Interviewer: The target is the mitochondrial small ribosomal subunit protein uS11m from leotiomyceta: MRGSPQSAIPSFDPAETEPYHLHVYTHKHNTHITLTKPDRNALISVSCGNIGFRKAGRGTYDAGYQLTAWVMNKINTTGLLPKIEDLELVYRGWGKGREAFTKALLGQEGRHIRGKITRVTDATRLKFGGTRSKRPRRL

The starting design is a 72-residue minibinder: GLTDRQRRELVEYAAILAAELEIHEVSAYYKRGLVRFSARSHGSPLPPQYRPAPWEDAERALAEFIARVKRQ

Predicted complex (target, then binder):
Amino acid sequence: MRGSPQSAIPSFDPAETEPYHLHVYTHKHNTHITLTKPDRNALISVSCGNIGFRKAGRGTYDAGYQLTAWVMNKINTTGLLPKIEDLELVYRGWGKGREAFTKALLGQEGRHIRGKITRVTDATRLKFGGTRSKRPRRL
Amino acid sequence: GLTDRQRRELVEYAAILAAELEIHEVSAYYKRGLVRFSARSHGSPLPPQYRPAPWEDAERALAEFIARVKRQ
């Protein structure tokens, strides 16, 4: 009968509705932003190169900011705002675009979307292929 | 929902979690006046989610959560 840790707090988790996801991938040399539906199908997926930045310019703060502004405008103009009830932000990586995205989100550019945010996740530490997962946790 | 100040704080809590728990995937979640923190680690069972706390207790709950995860 053990192993049911959430049975006593149903009001915190009543919807069970998956949010939309806004993934912000930031790398030394680029920034990429992806908006997905709750079923994880992408609605918007765009990088700094797609909006005209090239080479090292793609990894700059300015490139990340401009990309964020572009995405916020795209969400506005495609009528997605009323469809997004809950939004999860998922940060990955520590490129300069991360700070730029956050600044824009909390400023004027993000004014229409930030009210939807109910969860913020940092998934930088999810490793693929190179992990040492068999290492003992006692280390 | 959340005020603008609370939205900034939620983003900041997630950033604090990420800085303190560098080997974990971390989340800060808010709904209906309650905040919850969680962490996941490769190759380890996830701990039970920490009980939700009222927003006015969020900073204490964050510090307590971080300390608990570091002891594991």

How does it sit?

Designer: Binder Val26, Ala28 and Tyr30 form backbone hydrogen bonds with target Asp122, Val120 and Thr118, pairing strand with strand. The binder's first helix lies alongside, its Asp4 forming a salt bridge with target Arg114. Every structure here is predicted, and every effect on binding comes from a computed score rather than an experiment.

Interviewer: Call the best binder so far the parent. What about Arg8 to Tyr, Glu22 to Trp and Val26 to His?

Designer: That mutant is far inferior by the score. In the parent, Arg8 hydrogen-bonds to the backbone of target Leu106, Glu22 grazes target Arg125, and Val26 pairs with target Asp122. The mutant cannot be placed reliably, and no single edit can be blamed.

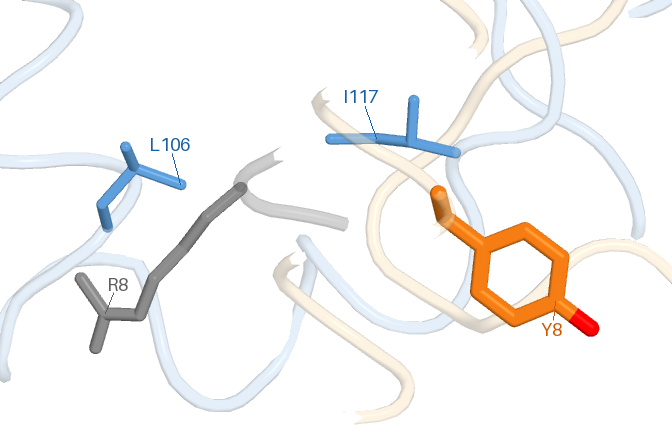
Arg8 to Tyr, overlaid on the parent's pose, with the old side chain gray, the new orange, and target Leu106 and Ile117 blue. These views use one predicted model apiece and draw its polar contacts as dashes; the text goes by what most predictions agree on, which may be fewer bonds.

Interviewer: Leu10 to Asn, Val26 to Ser and Tyr29 to Val?

Designer: The calculation strongly disfavors them and finds no dependable binding mode. Beyond Val26's pairing, the parent has Leu10 against target Val120 and Tyr29 against target Phe12, Thr118 and Arg119. Smaller or more polar replacements may sacrifice packing.

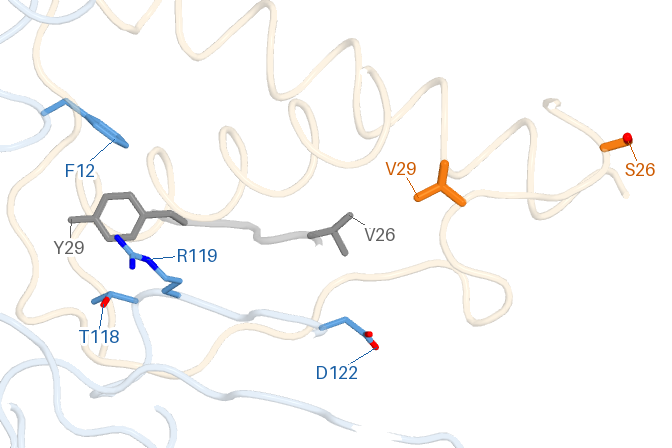
Tyr29 to Val and Val26 to Ser, overlaid near target Phe12, Thr118, Arg119 and Asp122.

Interviewer: Val26 to Leu alone?

Designer: Far inferior by the score, with placement uncertain. Leucine could make the same backbone bond to target Asp122, so the contacts don't explain this.

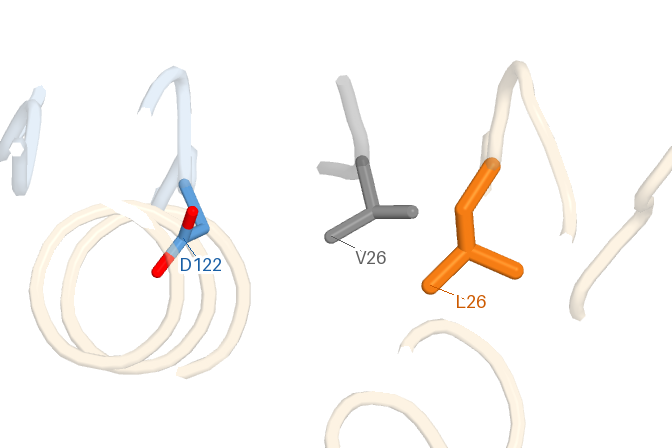
Val26 to Leu, overlaid near target Asp122.

Interviewer: Ala28 to Trp?

Designer: It is heavily disfavored. Alanine pairs with target Val120, whereas the mutant has no convincing position. A bulky indole probably cannot fit beside the paired strands.

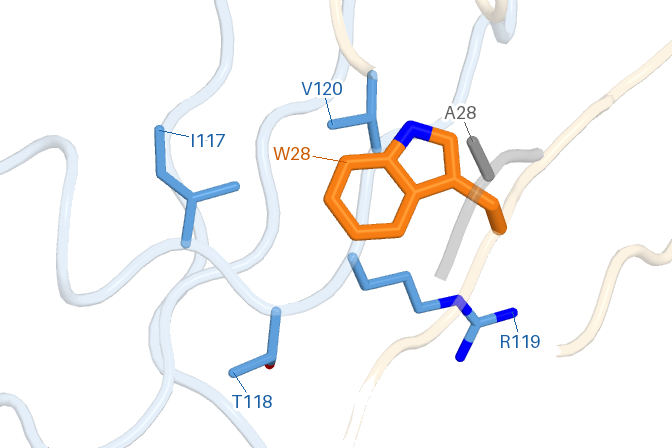
Ala28 to Trp, with target Ile117 through Val120.

Interviewer: Glu22 to Pro, Ser41 to Ala and Tyr50 to Val?

Designer: This mutant is superior by the score and becomes the parent. The binder shifts: Pro22 brushes target Thr124 and Leu126, while binder Leu10 and His42 gain contacts with target Thr118 and Arg125, respectively. Positions 41 and 50 have no consistent target contact before or after. The shift may explain the gain, but no edit is isolated.

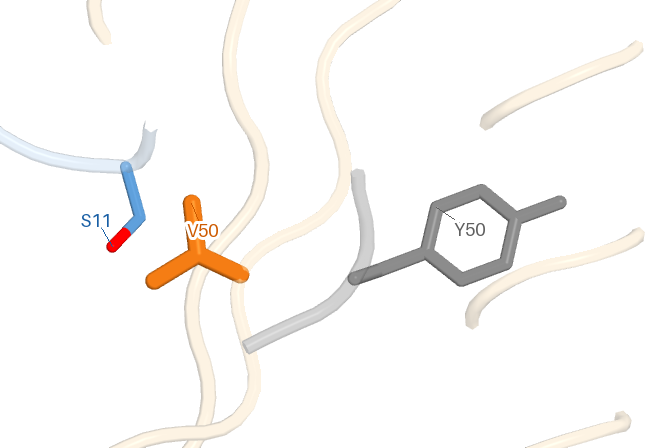
Tyr50 to Val, with target Ser11.

Interviewer: Ser27 to Asp, Arg36 to Trp and His42 to Phe?

Designer: They are strongly disfavored, leaving the complex uncertain. The parent's Ser27 hydrogen-bonds to target Thr121 and its His42 to the backbone of target Thr124, while Arg36 has no regular partner. Aspartate, a poor strand former, might disturb the pairing, though the other edits could contribute.

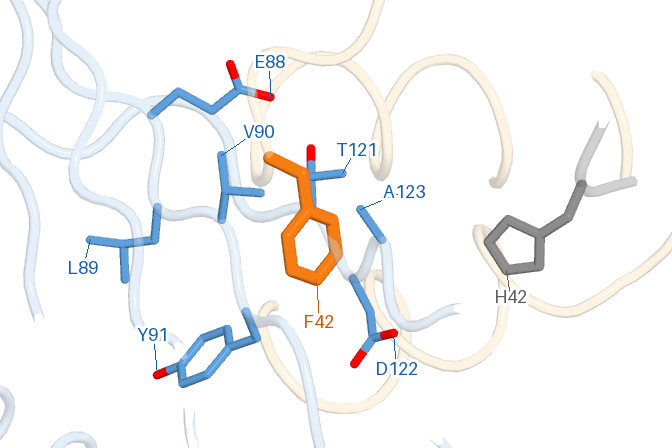
His42 to Phe, overlaid near target Tyr91 and Thr121 through Ala123.

Interviewer: Val26 to Arg?

Designer: By the score, it is far inferior. Valine both pairs with and rests against target Asp122. Despite its complementary charge, arginine yields no reliable placement, perhaps because a long, charged chain fits poorly here.

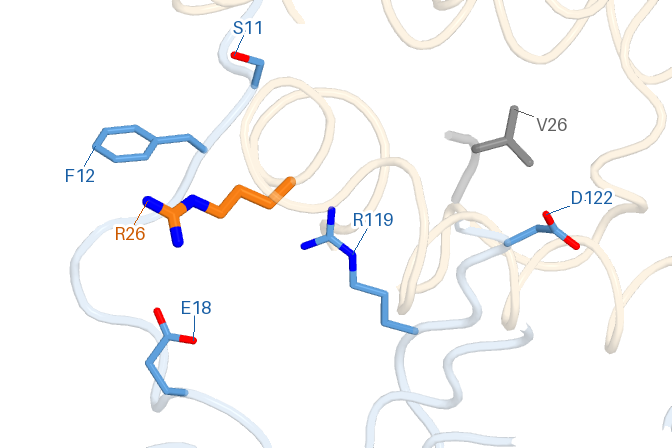
Val26 to Arg, overlaid near target Phe12, Glu18, Arg119 and Asp122.

Interviewer: Leu10 to Tyr?

Designer: The calculation disfavors it sharply and cannot settle on a complex. Leucine lies against target Thr118 and Val120, where a larger ring with a hydroxyl may not fit.

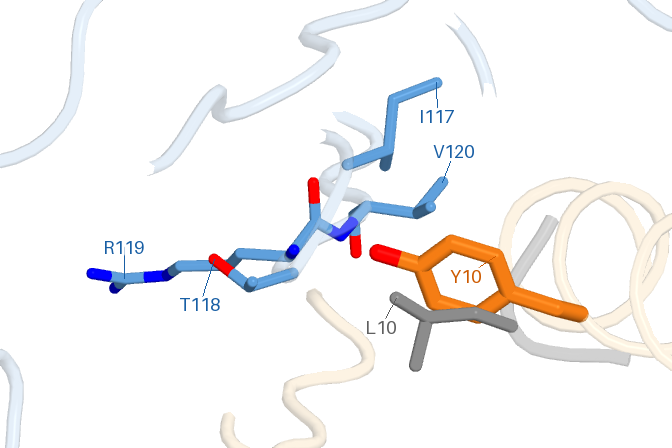
Leu10 to Tyr, with target Ile117 through Val120.

Interviewer: Ile23 to Gly?

Designer: Far superior by the score, so this is the new parent. Isoleucine only skims target Leu126, and glycine has no lasting contact. Elsewhere, binder Leu2, Arg8 and Val11 gain contacts with target Thr118, Arg114 and Leu105, respectively, while Leu10 leaves target Val120. A more flexible loop may let the helix settle better.

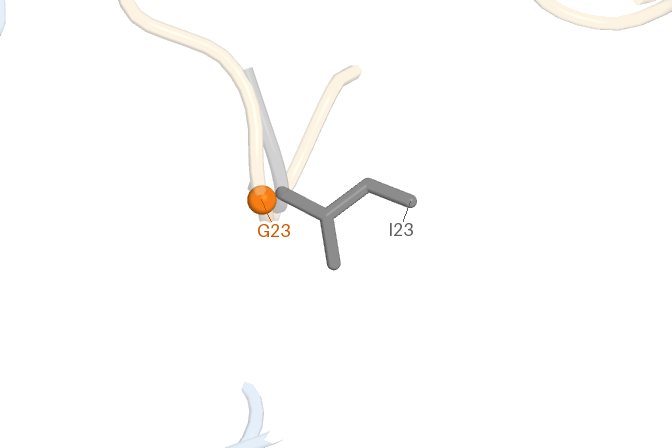
Ile23 to Gly, with the old binder laid onto the new pose.

Interviewer: His42 to Phe, Gly43 to Asp and Pro54 to Asp?

Designer: The score is about level, and the parent stays. Phe42 trades the hydrogen bond to target Thr124 for packing along Ala123 through Arg125, possibly an even exchange. Positions 43 and 54 remain unengaged, and binder Val11 loses target Leu105.

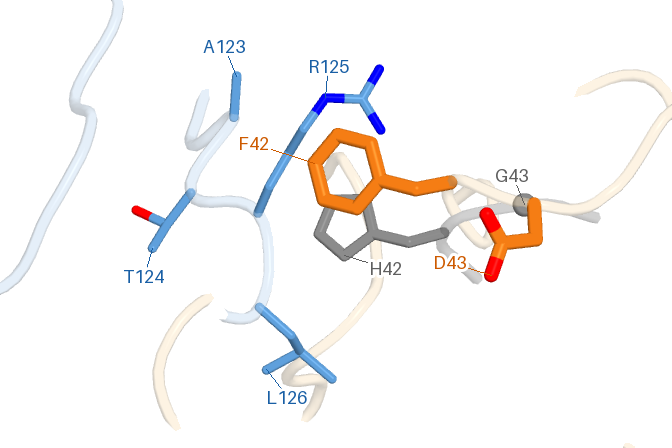
His42 to Phe and Gly43 to Asp, with target Ala123 through Leu126.

Interviewer: Arg8 to Lys, Ser27 to Thr and Ala28 to Val?

Designer: They are neither favored nor disfavored, and are not kept. Lys8 still touches target Leu106 but loses the hydrogen bond. Thr27 keeps the bond to target Thr121, though not to Arg119, and Val28 still pairs with target Val120. These modest changes seem to preserve the essentials.

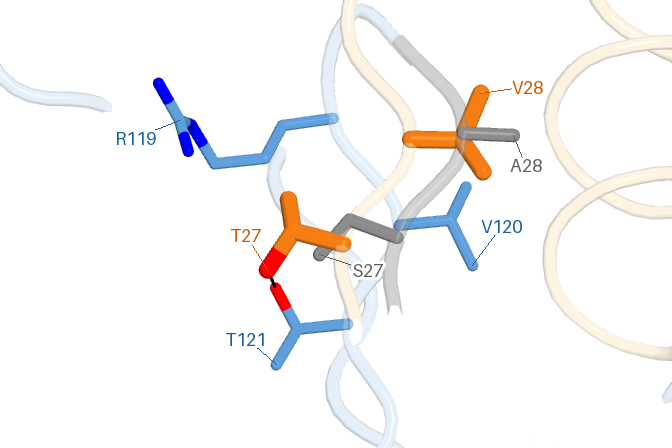
Ser27 to Thr and Ala28 to Val, with target Arg119 through Thr121.

Interviewer: Tyr29 to Arg?

Designer: That is inferior by the score. Like tyrosine, arginine lies against target Arg119, and it adds a salt bridge to target Glu16. Repulsion between the arginines may outweigh that gain. The binder's helix also loses packing against target Leu105, Leu106 and Arg114.

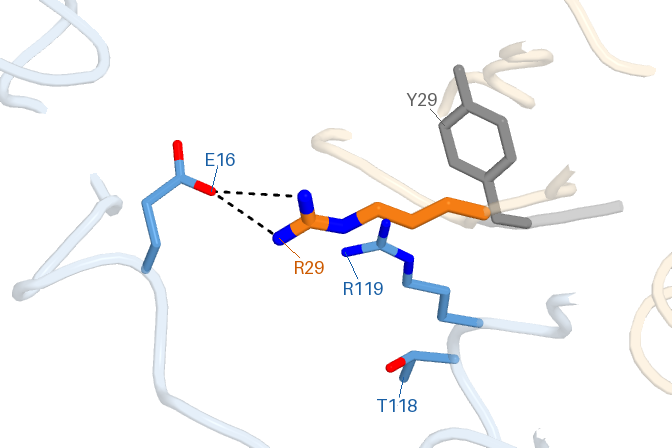
Tyr29 to Arg, with target Glu16, Thr118 and Arg119.

Interviewer: Ile16 to Tyr, His42 to Ile and Pro45 to Gly?

Designer: Essentially a tie, so the parent stands. Ile42 meets target Arg125, perhaps offsetting the lost hydrogen bond to target Thr124. Positions 16 and 45 engage the target in neither design.

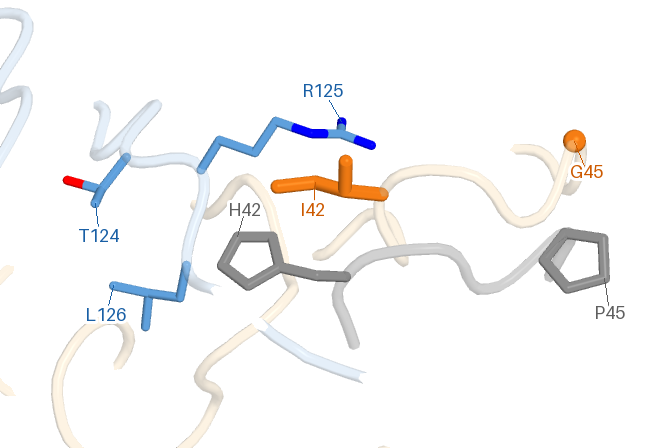
His42 to Ile and Pro45 to Gly, with target Thr124 through Leu126.

Interviewer: Lys70 to Arg?

Designer: The calculation is about indifferent, and the edit is dropped. This second-helix position keeps its charge and has no persistent target contact either way.

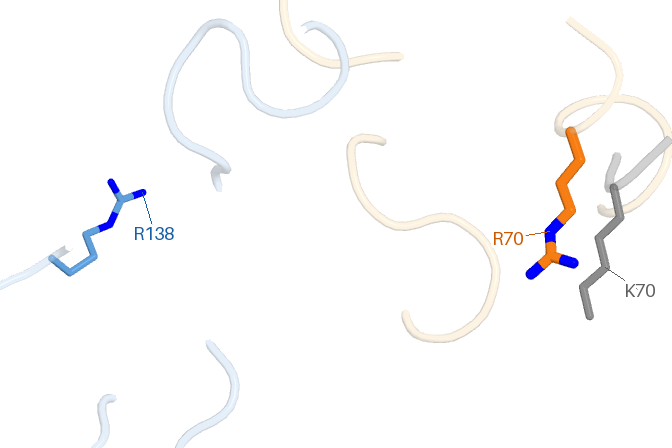
Lys70 to Arg, with target Arg138.

Interviewer: Tyr30 to Leu?

Designer: It is disfavored by the calculation. The backbone bond to target Thr118 survives, but other contacts rearrange. Binder Leu2, Arg8 and Val11 lose those gained with Gly23, while Arg7, Leu10 and Tyr29 pick up target Arg114, Val120 and Thr118, respectively. The ring may help position the helix.

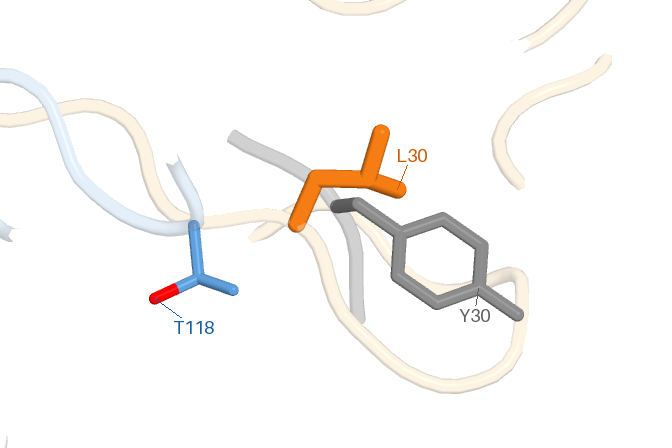
Tyr30 to Leu, with target Thr118.

Interviewer: Ala14 to Tyr, Ala19 to Arg and Glu25 to Leu?

Designer: The mutant is inferior by the score. Ala14 touches only target Val120, whereas tyrosine also reaches target Tyr91 and Thr121 and hydrogen-bonds to Arg98 and Asp122. However, position 19 loses its faint contact with target Trp94, and position 25 loses target Thr121. Binder Leu2 and Ser27 also lose target Thr118 and Arg119, respectively. These losses may outweigh the gains, but the edits cannot be separated.

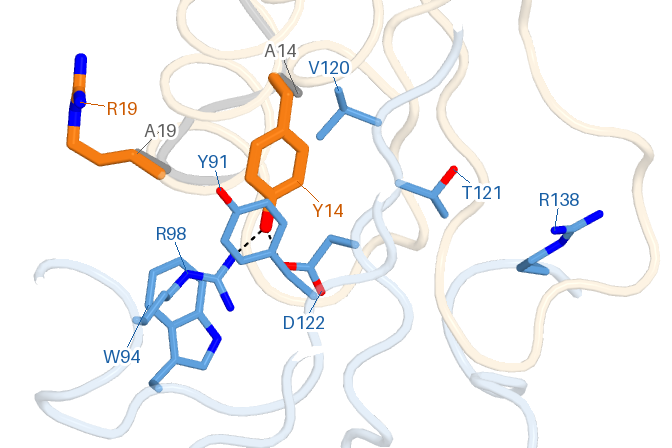
Ala14 to Tyr and Ala19 to Arg, with target Tyr91, Trp94, Arg98 and Val120 through Asp122.

Interviewer: And Val26 to Leu on this parent?

Designer: About equal by the score, so valine stays. Leucine keeps the backbone bond to target Asp122 but not the packing. The same edit is strongly disfavored in the starting design, so tolerance apparently depends on the rest of the binder.

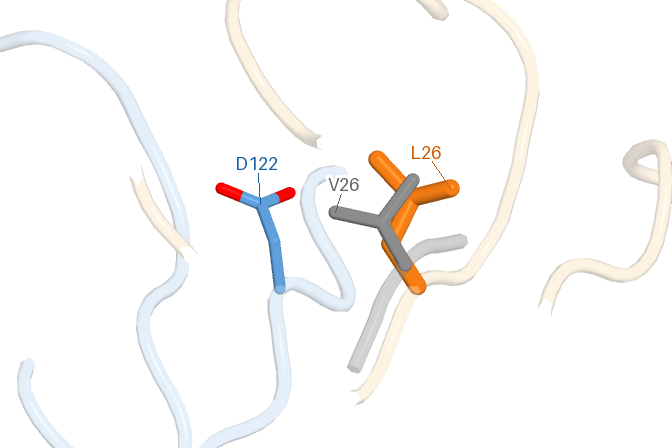
Val26 to Leu, with target Asp122.

Interviewer: Which design is best overall?

Designer: The one carrying Glu22 to Pro, Ile23 to Gly, Ser41 to Ala and Tyr50 to Val. It has a confidently predicted interface and is far superior to the start by the score: GLTDRQRRELVEYAAILAAELPGHEVSAYYKRGLVRFSARAHGSPLPPQVRPAPWEDAERALAEFIARVKRQ

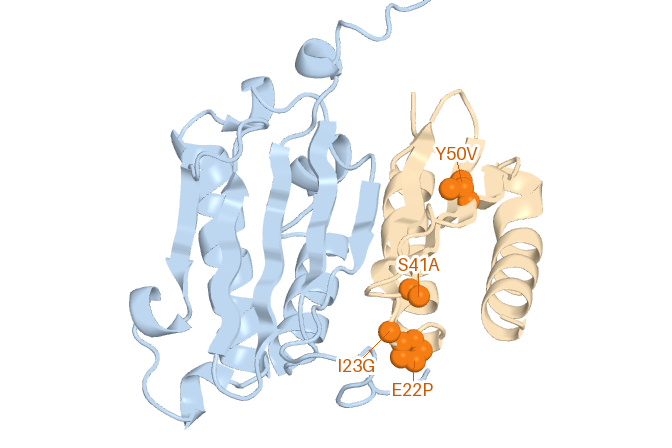
The final complex, with the target pale blue, the binder pale orange and the changed side chains as orange spheres.

Interviewer: What does this target want from a binder?

Designer: The predictions favor a strand whose positions 26, 28 and 30 pair with target Asp122, Val120 and Thr118. Valine is the safest choice at 26, with serine or threonine at 27, something small at 28, and tyrosines at 29 and 30. On the binder's helix, Asp4 complements target Arg114, Arg7 and Arg8 bond to the target's backbone, and aliphatic Leu10, Val11 and Ala14 cover target Thr118, Leu105, Leu106 and Val120. Glycine is favored at loop position 23, following Pro22, and with that loop position 42 accepts histidine or a hydrophobic residue.

The predictions argue against tyrosine at binder position 10, tryptophan at 28, arginine at 26 or 29, and leucine at 30. They favor keeping strand and helix seated together over adding contacts at one spot.